# Tuning a minibinder to an arginine-rich surface

The site on this DUF559 domain-containing protein poses a mixed chemical problem. Its arginines carry positive tips on long hydrocarbon stems, aromatic side chains lie among them, and its loops expose backbone groups that need hydrogen-bond partners once water is displaced. A 75-residue minibinder meets this surface with its second and third helices.

Target sequence: MRRRLVFNAPPLKNRRKQLRNRATEAERILWSCLKNNKLGYKFIRQYSVEGYVVDFYCPDKRLAVELDGEQHKSNVEYDEYRTKLLNAWGVKVIRFWNQEVKEKLTKVLHQIELTLPALP

Starting binder: NKELERLQKDLLKNIKKMSDEEYNEQQALIIEVGEELVKNFSPAEKDAYYDARNQGDDEVDRLLIEKEAEEKAAQ

The predicted pose of the binder on its target:
Amino acid sequence: MRRRLVFNAPPLKNRRKQLRNRATEAERILWSCLKNNKLGYKFIRQYSVEGYVVDFYCPDKRLAVELDGEQHKSNVEYDEYRTKLLNAWGVKVIRFWNQEVKEKLTKVLHQIELTLPALP
Amino acid sequence: NKELERLQKDLLKNIKKMSDEEYNEQQALIIEVGEELVKNFSPAEKDAYYDARNQGDDEVDRLLIEKEAEEKAAQ
Repeated sequence: MRRRLVFNAPPLKNRRKQLRNRATEAERILWSCLKNNKLGYKFIRQYSVEGYVVDFYCPDKRLAVELDGEQHKSNVEYDEYRTKLLNAWGVKVIRFWNQEVKEKLTKVLHQIELTLPALP
Repeated sequence: NKELERLQKDLLKNIKKMSDEEYNEQQALIIEVGEELVKNFSPAEKDAYYDARNQGDDEVDRLLIEKEAEEKAAQ
């Protein structure tokens, strides 16, 4: 008998859909500026903190950087609870719209650069 | 872990042929397996795992950009 996917499906039926998105253009743009310690700090993509996956995470500063698309507006209550939980674990969260990354990248990077050394 | 390595190899091998849904499902599975493994890692092992994962993510981005360019050229 052929095994399903992880161990050859059906485990896929039990996967949560929130982990399924490929990187947006905004995520790729920002990552090109964060990777290889370009801002002086190591970042990790799609980092899990107690089951919550953040777009970018700096372990040394416990900083999460999240990029939000239009659907973020429809999930505000969930995002507020998520942020409170991350803060309770000592993780600072800053958020940018995808459009800000695409159109105002220099300002986004400046905010990140100011935030990193100000954190403990 | 050989299962995580196999899943990542399969992703890279098939990434240009995958639908968005297949890609998202494979990535969700890779992340789930990796999260389970990381629970048992030392801090040094976690660092090495995330370094390797960042490198793999860079390769995924490169292949997805190539896929997009190939699709536009075929139009």

None of these binders has been made or assayed, so all structures and outcomes are computed. Each variant is built on and compared with the parent sequence, meaning the best design so far. Mutations always belong to the binder.

## 1. E35S and L64F

With E35S and L64F, predicted association is favored over the starting design. In helix 2, S35 gives up a hydrogen bond to target S48, while in helix 3, F64 packs against target R22, which leucine only grazed. A ring lying against arginine plausibly helps, though neither mutation is isolated. Both enter the parent sequence.

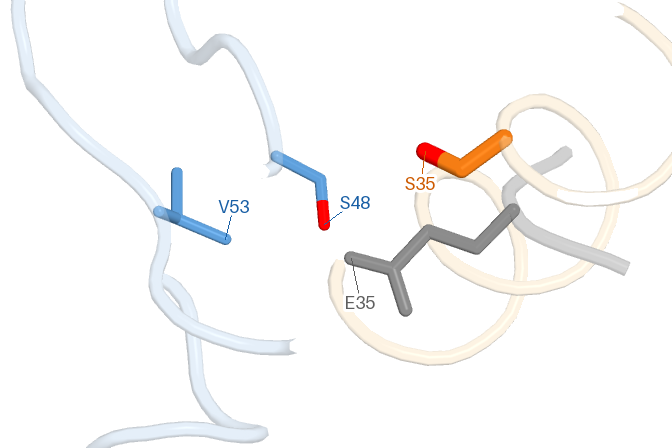
E35S beside target S48 and V53, with the old side chain gray, the new one orange and target residues blue. The close-ups each come from a single predicted structure, whose polar contacts are dashed; the text goes by what most predictions agree on, which may be fewer bonds.

## 2. Q27F

The Q27F variant loses predicted affinity. This helix 2 side chain leaves target R20 for L19 and Q46, while binder Y23 loses target R22 and binder R53 loses its hydrogen bond to the target R45 backbone. Those losses may outweigh the new packing, and Q27 stays.

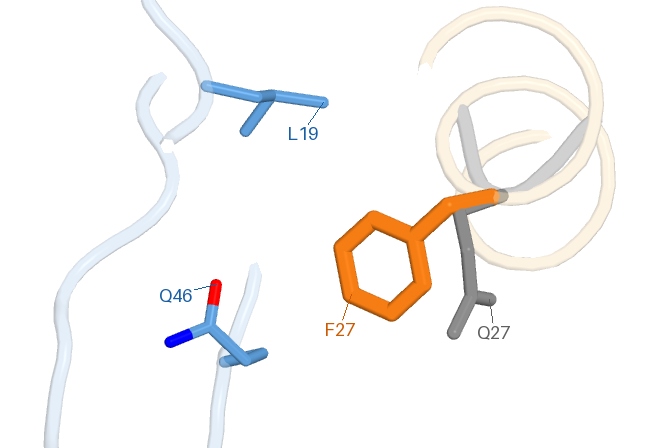
Q27F with target L19 and Q46, the old binder overlaid on the new pose.

## 3. A28I and R53V

Together, A28I and R53V are predicted to disfavor binding strongly, and neither is kept. In the parent, A28 rests against target L19 and R53 hydrogen-bonds to the backbone of target R45 and Q46. The variant cannot be placed reliably, so crowding at 28 and lost bonds at 53 are only inferences.

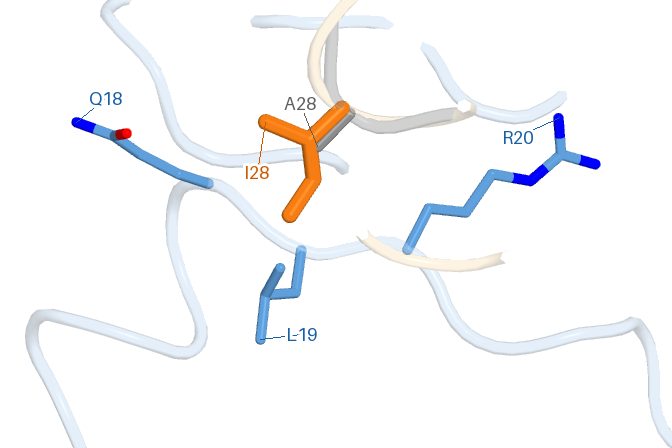
A28I near target Q18, L19 and R20, overlaid on the parent's pose.

## 4. S35N and D61I

The binder is altered by S35N and D61I, and its modelled grip loosens greatly. S35 only brushes target S48, whereas D61 in helix 3 pairs with target R45 and lies against R28. Losing that acid is the likelier cause, but the variant has no dependable pose to check. The parent stands.

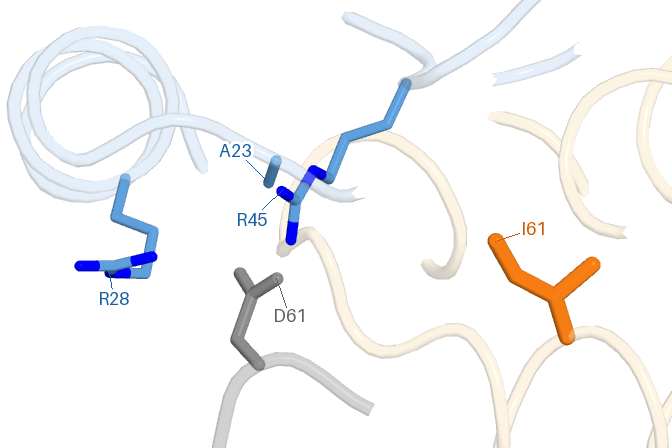
D61I near target A23, R28 and R45, overlaid on the parent's pose.

## 5. D57N and D58L

The D57N and D58L variant is a far worse predicted binder, with an uncertain placement, and is dropped. In the parent, D57 forms a salt bridge with target R20, and D58 bridges to target R45 while hydrogen-bonding to W31. Both charges go, and leucine's side chain cannot hydrogen-bond, which may explain the decline.

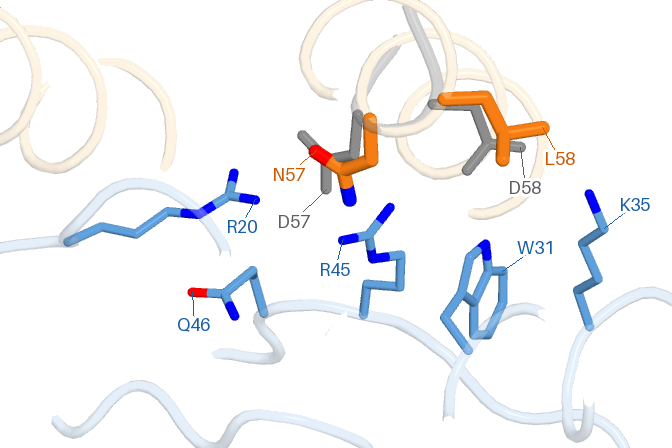
D57N and D58L near target R20, W31, K35, R45 and Q46, overlaid on the parent's pose.

## 6. Y23W and D58N

With Y23W and D58N, computed association is heavily disfavored, and no credible pose emerges. Tryptophan may be too large where Y23 meets target N21 and R22, and asparagine lacks the charge that D58 offers target R45. Either could be responsible, and both are discarded.

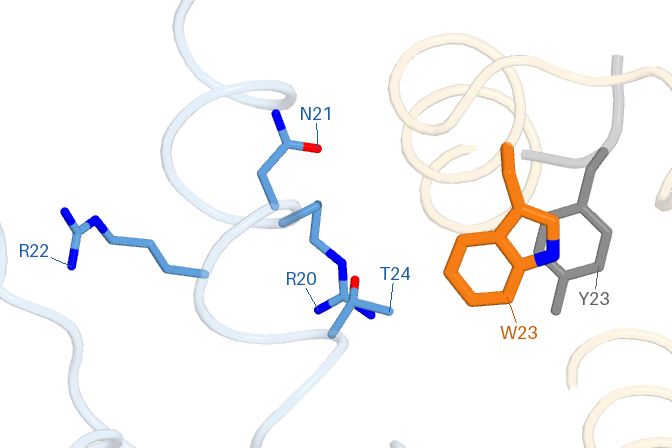
Y23W with target R20, N21, R22 and T24.

## 7. D57A and K67H

The D57A and K67H variant loses predicted affinity and is set aside. A57 still touches target R45 but forfeits the salt bridge to R20. H67 removes a positive charge near target R22 and makes no lasting contact. Any relief from repulsion seems insufficient, though the two effects cannot be separated.

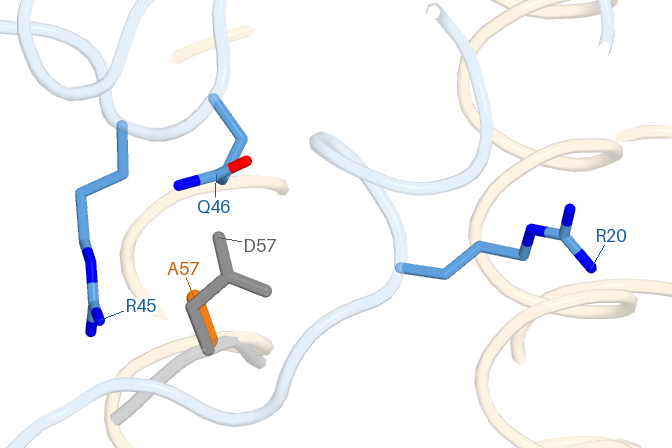
D57A with target R20, R45 and Q46.

## 8. D20M

Taken on its own, D20M appears to disfavor binding in the model. Methionine only skims target R22, where aspartate in helix 2 forms a salt bridge. Binder N54, D57 and D58 also lose contacts with target R45, which a new bridge from binder E68 to target R28 apparently cannot offset. D20 stays.

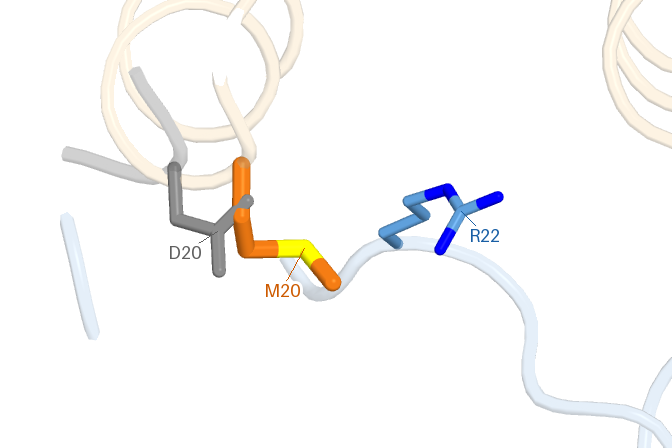
D20M beside target R22.

## 9. N24S

The binder is altered by N24S, and its predicted grip tightens. Serine in helix 2 retains the packing against target L19 and the hydrogen bond to N21, and adds a bond to the R20 backbone. Its shorter side chain may fit this loop more comfortably. N24S joins the parent sequence.

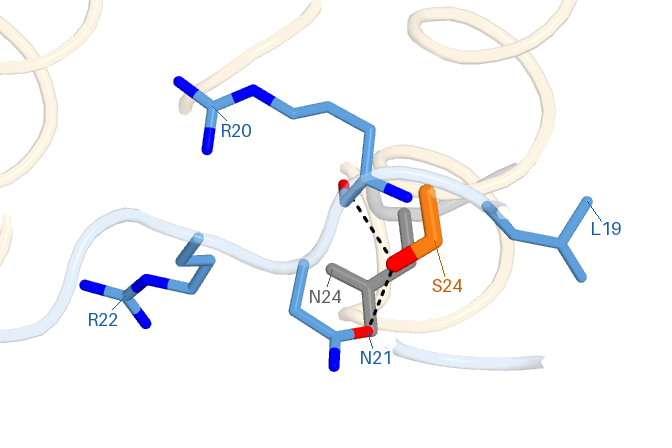
N24S with target L19, R20, N21 and R22.

## 10. D61S and I65V

The D61S and I65V variant is a much worse predicted binder, lacks a reliable pose and is not kept. I65 hardly reaches target R28, while D61 lies against it and pairs with target R45. As in variant 4, suspicion falls on the lost carboxylate, again without isolating it.

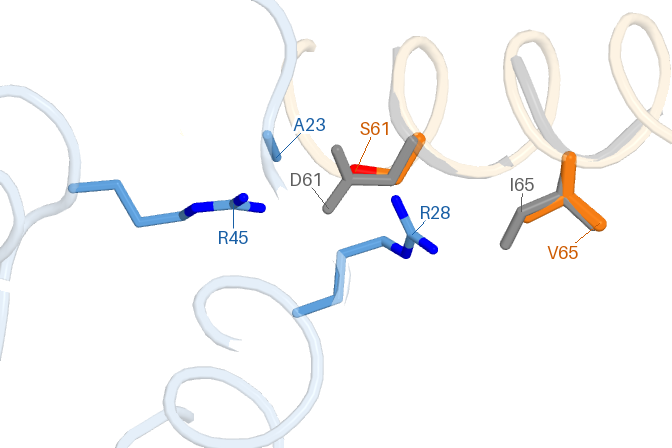
D61S and I65V near target A23, R28 and R45, overlaid on the parent's pose.

## 11. Y23F and Q55E

With Y23F and Q55E, predicted association is on par with the parent, which is retained. F23 keeps contact with target N21 but not R22, and position 55 has no consistent partner in either form. The tyrosine hydroxyl therefore seems dispensable.

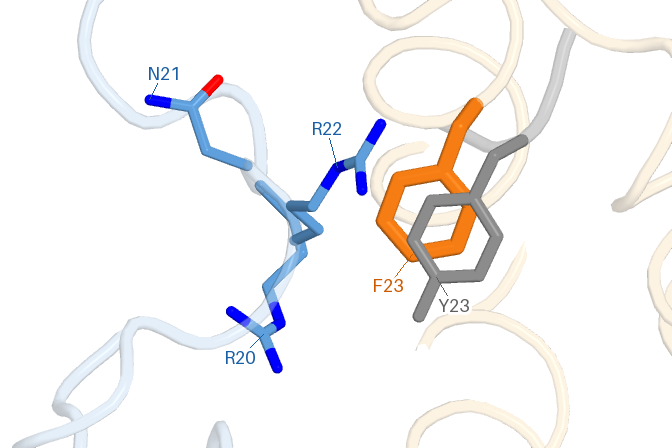
Y23F with target R20, N21 and R22.

## 12. D20Q and N54S

The D20Q and N54S variant loses computed affinity and is dropped. In this parent, D20 only grazes target R22, but N54 in helix 3 rests on target W31 and hydrogen-bonds to the F43 and R45 backbone. Neither replacement holds a contact, and the binder shifts, picking up target Q46, Y47 and S48. Serine may be too short to do asparagine's job.

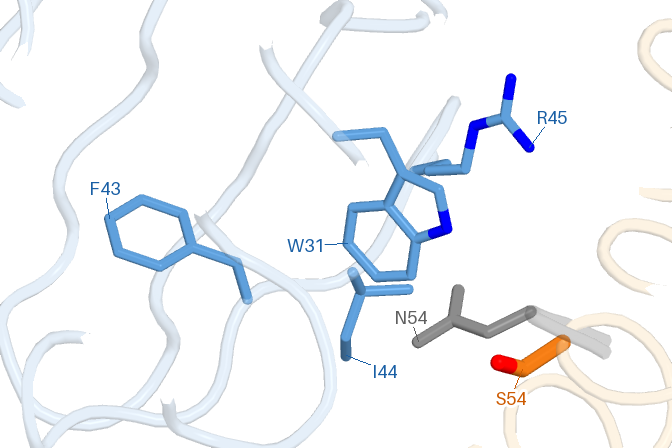
N54S with target W31, F43, I44 and R45.

## 13. Q27D and A28V

As a pair, Q27D and A28V are predicted to disfavor binding sharply. The binder adopts a different pose, with D27 leaving target R20 to pair with R15 and touch L19, and V28 finding no regular partner. The new salt bridge apparently does not repay the rearrangement, and the parent is unchanged.

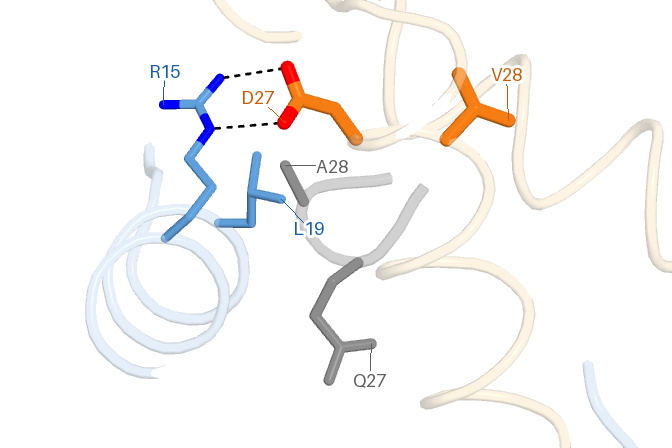
Q27D and A28V with target R15 and L19, the old binder overlaid on the new pose.

## 14. D57I and E68D

The binder is altered by D57I and E68D, and its modelled grip tightens greatly. In this parent, D57 lies against target R45 without a salt bridge, and isoleucine extends that packing to Q46. D68 preserves the bridge to target R22, and binder Q27 gains a hydrogen bond to target Q46. A branched hydrocarbon may cover these side-chain stems better than an acid or the small alanine of variant 7, although E68D could share the credit. Both are carried forward.

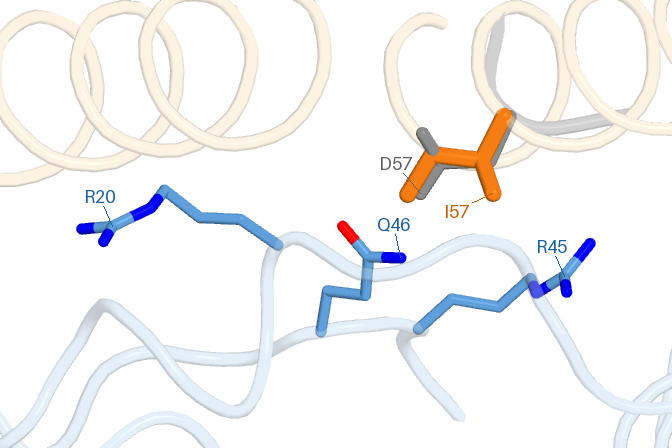
D57I with target R20, R45 and Q46.

## 15. Q27F

On the updated parent, the Q27F variant is about as good a predicted binder. The ring trades a hydrogen bond to target Q46 for packing against it, while binder Y23 loses target N21 and binder I31 loses target V53. The contrast with variant 2 suggests that this mutation's cost depends on its surroundings. Q27 remains.

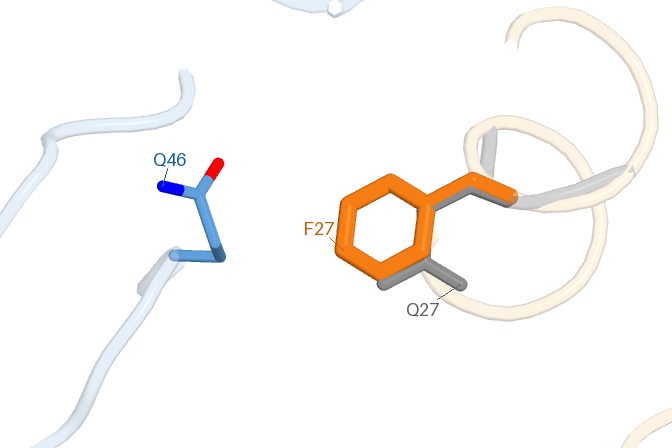
Q27F beside target Q46, the old binder overlaid on the new pose.

## 16. N54Q and F64A

With N54Q and F64A, predicted association is strongly disfavored, and neither is kept. Q54 still touches target W31 but loses the backbone bonds to F43 and R45, perhaps because its amide reaches too far. Target R22 loses both the ring at binder position 64 and its bridge to binder D68. Either site could account for the drop.

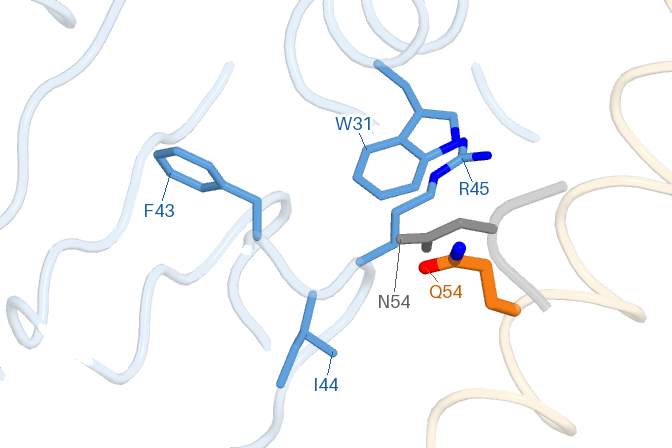
N54Q with target W31, F43, I44 and R45.

## 17. D20E and D51N

The D20E and D51N variant loses much of its predicted affinity and has no trustworthy pose. In the parent, D20 pairs with target R22 and D51 with target K42. Lengthening the first acid or neutralizing the second could upset these bridges. Both aspartates stay.

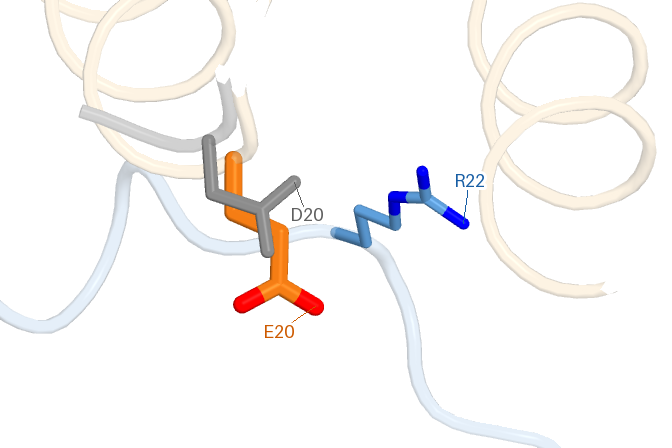
D20E beside target R22, overlaid on the parent's pose.

## 18. A28V

Taken alone, A28V appears to disfavor modelled binding severely and is discarded. Alanine just brushes target R20, whereas valine meets target R16, and binder Q27 loses its hydrogen bond to target Q46. A branched side chain may disturb how helix 2 sits, consistent with variants 3 and 13.

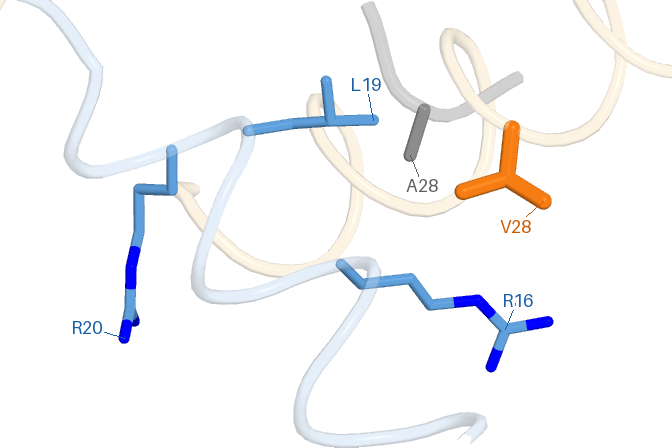
A28V with target R16, L19 and R20.

## 19. Y23V

The binder is altered by Y23V, and its predicted grip loosens. Valine loses the packing against target N21 and R22, and binder Q27 and D61 lose contacts with target Q46 and R28, respectively. Since phenylalanine is tolerated in variant 11, the ring's reach probably matters. Y23 stays.

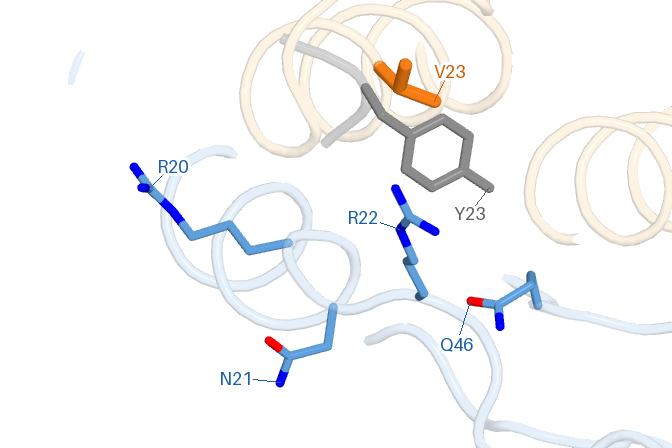
Y23V with target R20, N21, R22 and Q46.

## What this target wants

The best design is variant 14, which carries N24S, E35S, D57I, L64F and E68D. It is predicted to bind far better than the start, through a confidently modelled interface.

Final binder: NKELERLQKDLLKNIKKMSDEEYSEQQALIIEVGSELVKNFSPAEKDAYYDARNQGIDEVDRLFIEKDAEEKAAQ

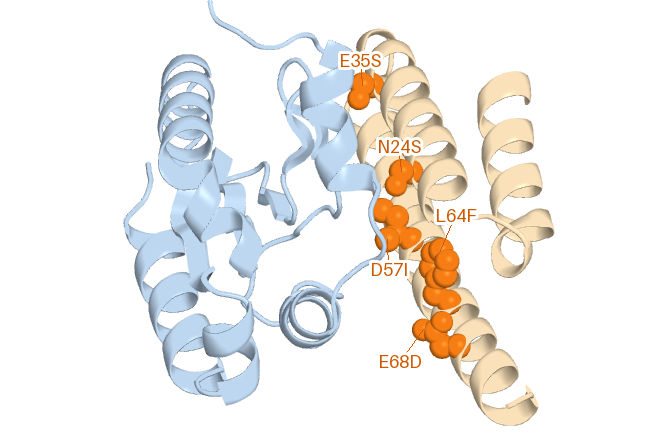
The final complex, with the target pale blue, the binder pale orange and side chains that differ from the start as orange spheres.

The predictions favor acids that meet a positive partner: binder D20 and D68 at target R22, D47 and D51 at target K42, and D58 and D61 at target R45. They also favor keeping binder R53 and N54, which hydrogen-bond to the target's loop backbone. Packing completes the preferred interface, with binder I57 on target R45 and Q46, F64 on target R22, and the unvaried Y50 on target I44 and Y47. Much of this evidence comes from paired mutations, so individual contributions remain uncertain.

Along helix 2, the predictions favor tyrosine or phenylalanine at 23, a small polar serine at 24 and alanine at 28. They argue against branching at 28, removing the ring at 23, resizing N54 and neutralizing the acids at 20, 51, 58 or 61.